# Fitting a minibinder to an HD domain-containing protein

The surface this binder covers, on an HD domain-containing protein from Bdelloidea, is made of helices and adjoining loops that mix aromatic, aliphatic and charged side chains. All structures and outcomes here come from a structure prediction model, not from measurement, and real binding may differ.

Target sequence: MSSIDNSLNEIRSLYEQHGDSEYYGEQITQYEHAIQAAYFTEKFDAADYELIIAAFLHDIGHLLGKDEDELMSDYGVMRHEIIGAEYLKQRHFSDRICRLIQNHVNAKRYLTYINNDYYNKLSDASKKTLEYQGGPMTQHEAEKFQQDPLFNLCLKLRSFDEAAKLVDFDYTEKGEHYWTLVRNHLISNSLQ

The starting minibinder, 63 residues long: MEIDYNGKSPLEFLQETLKKLPSMDEIREFLQKHPDILDQMSQEEGQEFGDSFVILMIEKSMQ

Computed backbone of the complex, before any changes:
Amino acid sequence: MSSIDNSLNEIRSLYEQHGDSEYYGEQITQYEHAIQAAYFTEKFDAADYELIIAAFLHDIGHLLGKDEDELMSDYGVMRHEIIGAEYLKQRHFSDRICRLIQNHVNAKRYLTYINNDYYNKLSDASKKTLEYQGGPMTQHEAEKFQQDPLFNLCLKLRSFDEAAKLVDFDYTEKGEHYWTLVRNHLISNSLQ
Amino acid sequence: MEIDYNGKSPLEFLQETLKKLPSMDEIREFLQKHPDILDQMSQEEGQEFGDSFVILMIEKSMQ
Repeated sequence: MSSIDNSLNEIRSLYEQHGDSEYYGEQITQYEHAIQAAYFTEKFDAADYELIIAAFLHDIGHLLGKDEDELMSDYGVMRHEIIGAEYLKQRHFSDRICRLIQNHVNAKRYLTYINNDYYNKLSDASKKTLEYQGGPMTQHEAEKFQQDPLFNLCLKLRSFDEAAKLVDFDYTEKGEHYWTLVRNHLISNSLQ
Repeated sequence: MEIDYNGKSPLEFLQETLKKLPSMDEIREFLQKHPDILDQMSQEEGQEFGDSFVILMIEKSMQ
């Protein structure tokens, strides 16, 4: 319990101290984006708490970036999905949450491979971050990604991530609900 | 602002409405204007809509 509370407080502190920063290239904050992603995920799939938590925390690696200090220019932390997934794994989040987060950039790379119009409609910031992330997938990479058991969930998460860019909309009062889900997950997962 | 679903389920209304919109930007605008519409769906409707939303995103990118 104290280890769970320490991990929860540490993660909350990242969002309290750094979550007011701009979500790269968009008119919302990091915390606003996290809450919106969780909200859309919950409304589309309220029973999958792990997916909701993965959506809530998917960009946590951007809040960790100064210690992992290779930046994509002004566009965010290099490999934030890997950094975030490893950070949460060390704090006893389930493998499923960590894999969903680690793969959320691969979902973008996959969609830009299968759909050139999706690539063309990315903002300049997103195109530049995609370049740092390895670019659109090759055919071989896409075939391998399609075989991942989480493939369909990764695409669903990406669609919620795309929706979670609403401006002039304040969801931040919902934050305590998502922190409660995180706490419950840590309790449940630590008992295994 | 309550939406008149005209006898349709919230899922049917959303699927029909969003399919007519030409882009993800207009889909986001619709959702901004109707912040509680997603709360109108049952859990089963939400799951079905979430599963289809990936397809919708791809279709709007292919226009």

Each variant changes the template, meaning the best binder design so far. Residues belong to the binder unless identified as the target's.

## Helices 2 and 4 around target E162

M57, in helix 4, rests against target S159 and E162. Could M57R boost the binder's affinity?

No, predicted binding falls sharply, and the model cannot place the variant with confidence. Despite the nearby glutamate, this site probably has trouble accommodating a large, charged group.

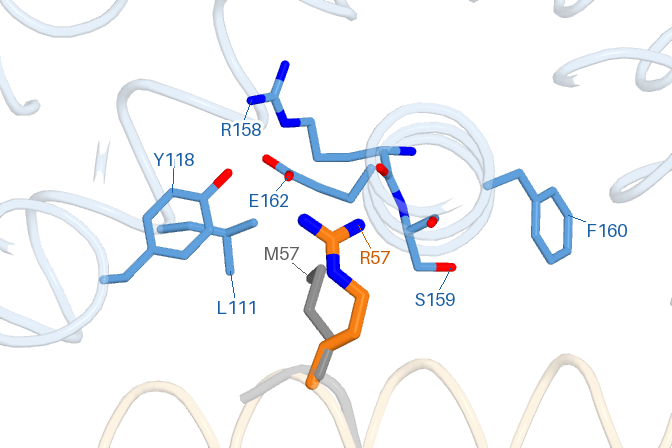
M57R overlaid on the template's pose, with the old side chain gray, the new one orange, and target residues including Y118, S159 and E162 blue. Each close-up shows one of several predicted models, with close polar atoms joined by dashes; the text goes by what most predictions agree on, which may be fewer bonds.

G50 grazes target F44, K156 and F160, and D51 forms a salt bridge with target K156. F53 lies on target S159 and A163, and M57 on target S159 and E162. Would a variant with G50N, D51V, F53W and M57Q bind better or worse than the template?

Far worse, the model predicts, and no reliable complex emerges. Crowding or lost hydrophobic contact may contribute, but no single change can be blamed.

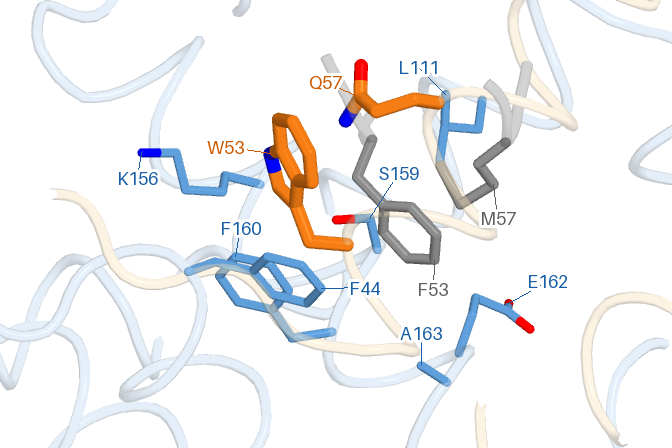
M57Q and F53W overlaid on the template's pose, near target F44, S159, E162 and A163.

R28, in helix 2, forms a salt bridge with target E162, hydrogen-bonds to its backbone, and leans on target L166 near K165. Is binding enhanced by R28D?

No, predicted binding is greatly diminished, and the binder's placement becomes uncertain. Aspartate is probably too short to replace those contacts, and may repel the glutamate.

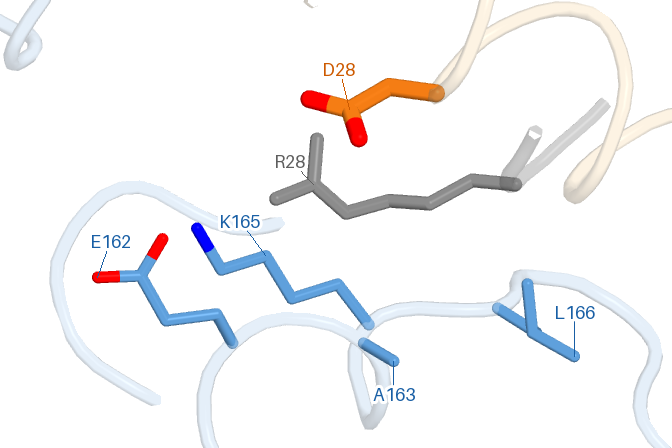
R28D beside target E162, A163, K165 and L166.

## Around target K156 and F44

D51 pairs with target K156. Could D51E, which lengthens the side chain but keeps its charge, strengthen binding?

No, predicted binding stays about level, so the template stands. E51 makes no steady contact, and Q47 loses a backbone hydrogen bond to target F44. New packing by M24, Q32 and F53 may compensate, or the salt bridge may matter little.

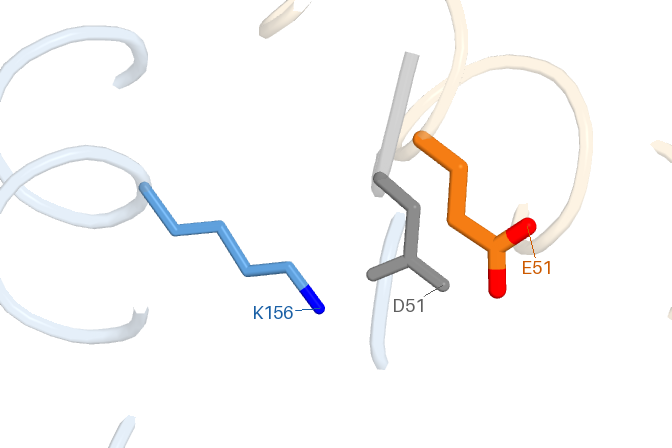
D51E beside target K156.

F49 sits against target F44. Would the F49M variant bind better or worse?

Better, by prediction, and it becomes the template. M49 keeps that contact, while M24, Q32 and F53 gain packing on target E162, V167 and F44, respectively. Q47 loses its backbone hydrogen bond. Flexible methionine may let the surrounding side chains settle more closely than a rigid ring does.

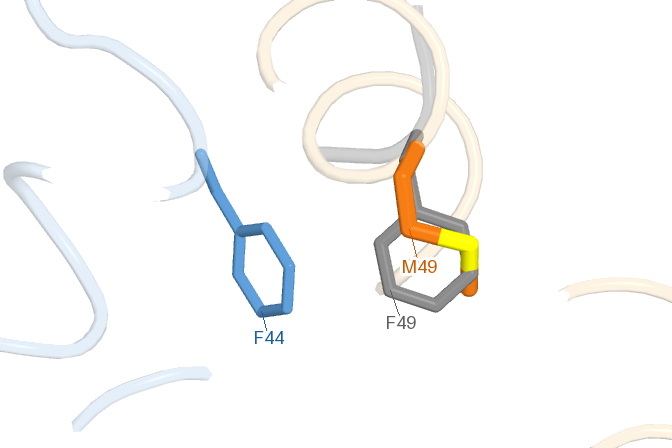
F49M beside target F44.

## Across helices 2, 3 and 4

Q32 touches target L166 and V167, and L38 nestles among target Y39, F40, K43 and F44. D39 pairs with target K43, and Q47 meets target D45. Is binding enhanced by combining Q32V, L38D, D39W and Q47M?

No, it is expected to drop steeply, and no dependable pose is found. Burying a charge at position 38 is one plausible cause, and removing the salt bridge at 39 is another.

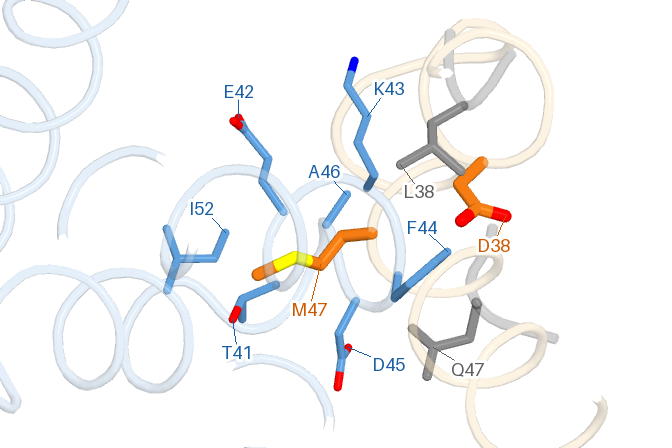
Q47M and L38D overlaid on the template's pose, near target K43, F44 and D45.

R28 pairs with target E162, while Q47, S61 and M62 touch target D45, Y118 and N115, respectively. Could R28I, Q47K, S61D and M62K together raise affinity?

No, they are predicted to reduce it. I28 rests on target A163 and L166, K47 forms a salt bridge with target D45, D61 meets target Y118 and K121, and K62 makes only glancing contact. Losing arginine's polar bonds may outweigh any gains, though the changes are not separated here.

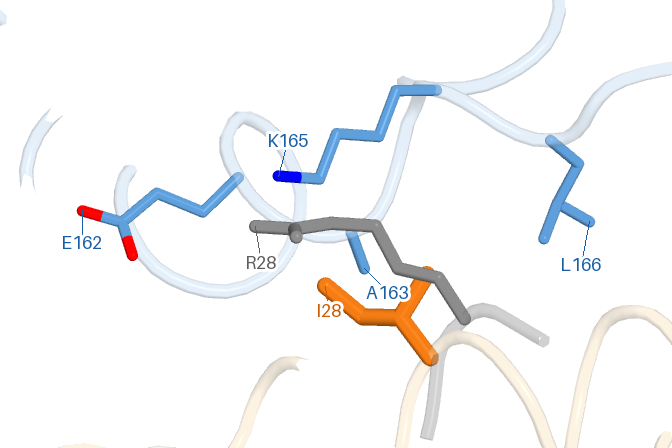
R28I beside target E162, A163, K165 and L166.

F53 fits among target F44, S159, F160 and A163, and M57 against target Y118, S159 and E162. Q47 touches target D45, and S61 target Y118. Would a variant with Q47M, F53I, M57I and S61R bind better or worse?

Much worse in the model, which finds no convincing arrangement. The branched isoleucines may fit poorly where phenylalanine and methionine lay, but the other changes could also contribute.

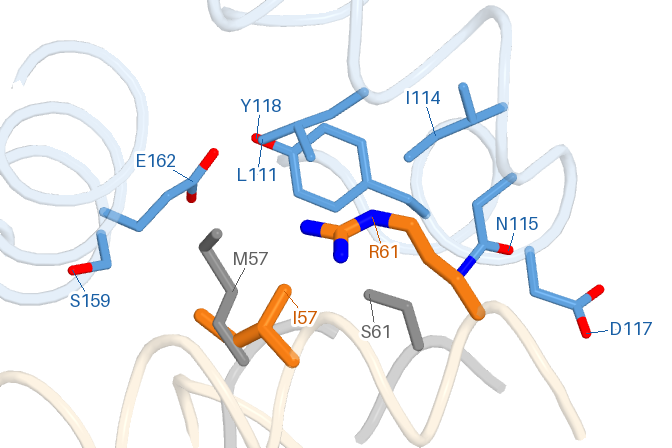
S61R and M57I overlaid on the template's pose, near target L111, Y118, S159 and E162.

## Along helix 4

The ring of F53 contacts target F44, S159, F160 and A163. Is binding enhanced by F53Y, which adds only a hydroxyl?

No, computed binding is greatly diminished. Y53 loses contact with target A163, and both the R28 salt bridge and M24's packing on target E162 disappear. The hydroxyl probably fits badly in this largely nonpolar site, shifting the binder enough to disturb helix 2.

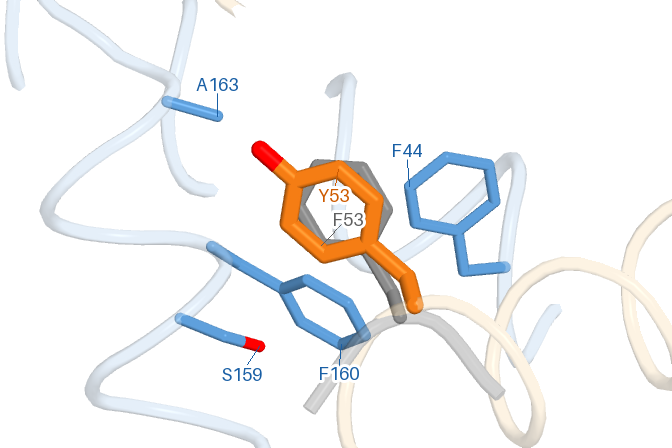
F53Y among target F44, S159, F160 and A163.

Q47 lies against target D45. Could Q47K alone boost affinity?

Yes, predicted binding improves, and the change joins the template. K47 still lies against target D45, now with the like charge of target K156 nearby. Attraction to the aspartate may help, but no salt bridge appears here, so the contacts do not clearly explain the gain.

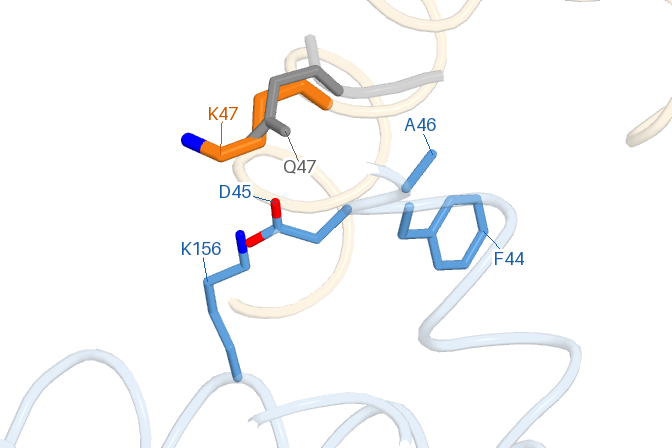
Q47K near target F44, D45, A46 and K156.

Q43 touches target A46. Would the Q43E variant bind better or worse?

Neither: predicted binding is about the same, and the template is unchanged. E43 keeps the contact, presumably because glutamate has much the same shape as glutamine.

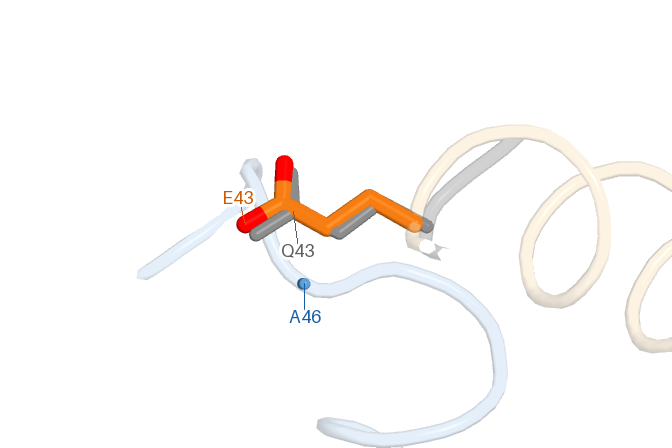
Q43E beside target A46.

## The flanks, near target L166 and Y118

R28 bonds to target E162 and lies along target K165 and L166. Is binding enhanced by R28L?

No, the model expects a large loss. L28 touches target A163 and K165 but cannot form the polar bonds, and M24, L31 and K47 lose contacts too. Together with the aspartate and isoleucine variants, this suggests that arginine's reach and charge anchor helix 2.

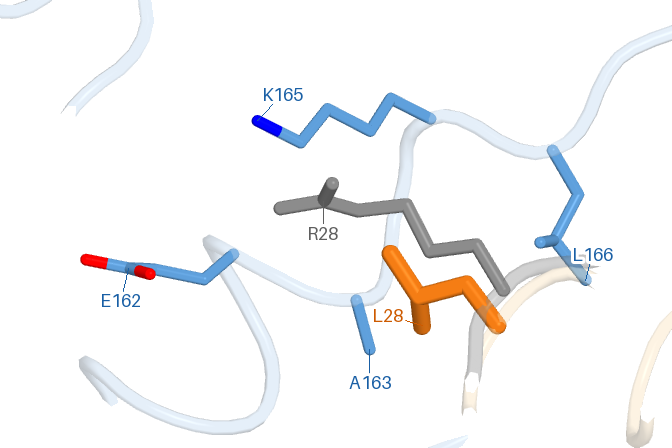
R28L beside target E162, A163, K165 and L166.

Q32 touches target L166 and hydrogen-bonds to the backbone of target V167. K47 meets target D45, G50 skims target F44, K156 and F160, and S61 touches target Y118. Could Q32R, K47E, G50K and S61M together strengthen binding?

No, predicted binding weakens severely. R32 loses the hydrogen bond, and E47 faces the like charge of target D45. Although K50 pairs with that aspartate and M61 reaches target E162, F53 parts from target S159 and A163. Repulsion at 47 and added bulk at 50 are possible causes.

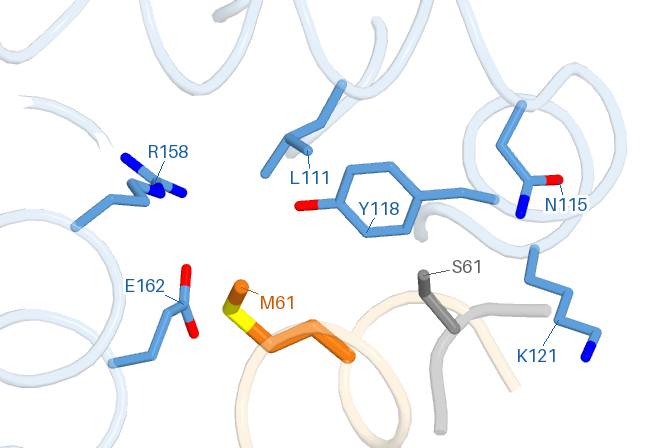
S61M near target N115, Y118, K121 and E162.

Q32 contacts target L166 and V167, while Q43, S61 and M62 touch target A46, Y118 and N115, respectively. Would a variant with Q32S, Q43E, S61F and M62S bind better or worse?

Better, the model predicts, and all four changes enter the template. S32 keeps the hydrogen bond to target V167's backbone, and E43 stays on target A46. F61 lies against target Y118 and K121, and S62 hydrogen-bonds to target N115. The broad aromatic contact and new hydrogen bond may both help, but the credit belongs to the group.

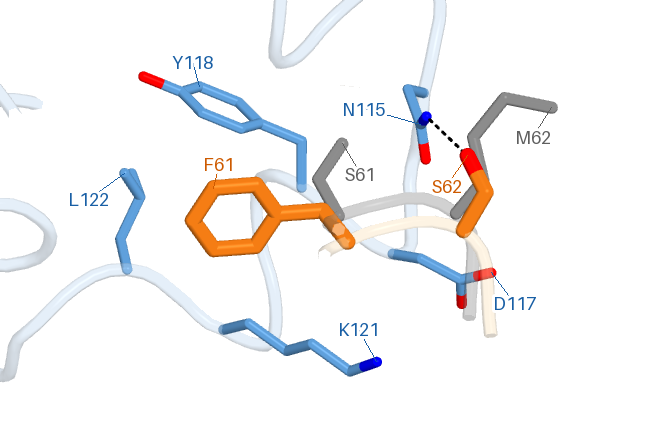
S61F and M62S near target N115, Y118, K121 and L122.

P35, in a loop, only brushes target Y39 and Y171. Is binding enhanced by P35L?

No, predicted binding is diminished. L35 settles against target Y39, F169 and Y171, but S32 loses its hydrogen bond, L31 leaves target L166, and L38 leaves target K43. Proline's rigidity may position these neighbors, which could matter more than extra packing.

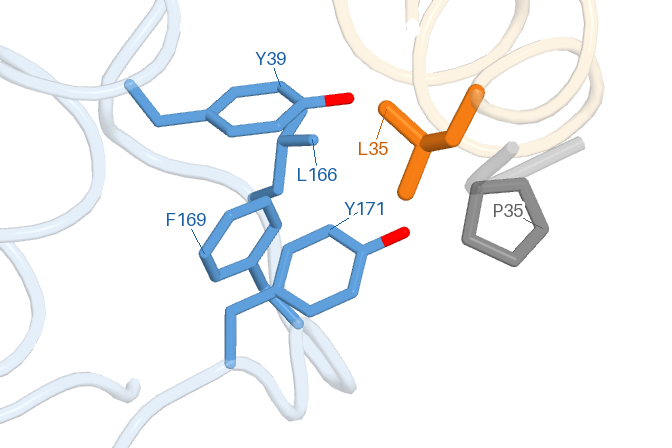
P35L near target Y39, L166, F169 and Y171.

S32 bonds to target V167, P35 grazes target Y39 and Y171, K47 meets target D45, and F61 rests on target Y118 and K121. Could S32Q, P35L, K47Q and F61S together boost affinity?

No, they are expected to lower it. L35 meets target Y39 and F169, but Q32 touches target L166 and D168 without the hydrogen bond, Q47 makes only faint contact, and S61 has no steady partner. The loss fits the earlier single changes at 35 and 47, leaving the share of F61S unknown.

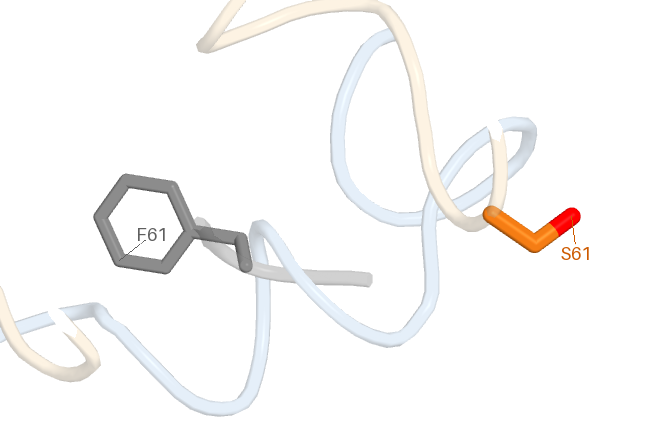
F61S with the template overlaid on the variant's pose, and no target residue close enough to be drawn.

## What does this target want from a binder?

The best design carries Q32S, Q43E, Q47K, F49M, S61F and M62S, and is predicted to bind far better than the starting one.

Its sequence: MEIDYNGKSPLEFLQETLKKLPSMDEIREFLSKHPDILDQMSEEEGKEMGDSFVILMIEKFSQ

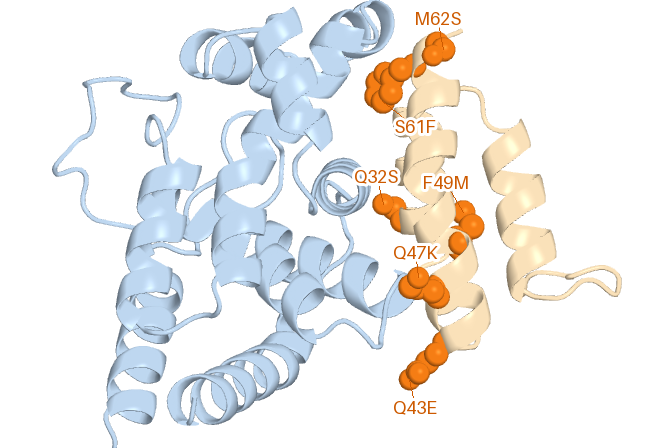
The whole final complex, with the target pale blue, the binder pale orange, and side chains that differ from the start as orange spheres.

The predictions favor a hydrophobic center. L31, L38 and M49 cover target F40 and F44, with methionine preferred to phenylalanine at 49. Phenylalanine at 53 and methionine at 57 fit around target S159, supported by V54 and I58.

Around that center, they favor arginine at 28 for target E162, lysine at 47 beside target D45, proline at 35, and a side chain at 32 that hydrogen-bonds to target V167's backbone. Phenylalanine at 61 and serine at 62 are supported only as part of a group. Positions 43 and 51 tolerate the conservative changes tried.

They disfavor an acidic or aliphatic residue at 28, tyrosine at 53, arginine at 57 and leucine at 35. Combined changes also hint, less firmly, against a charge at 38 or added bulk at 50.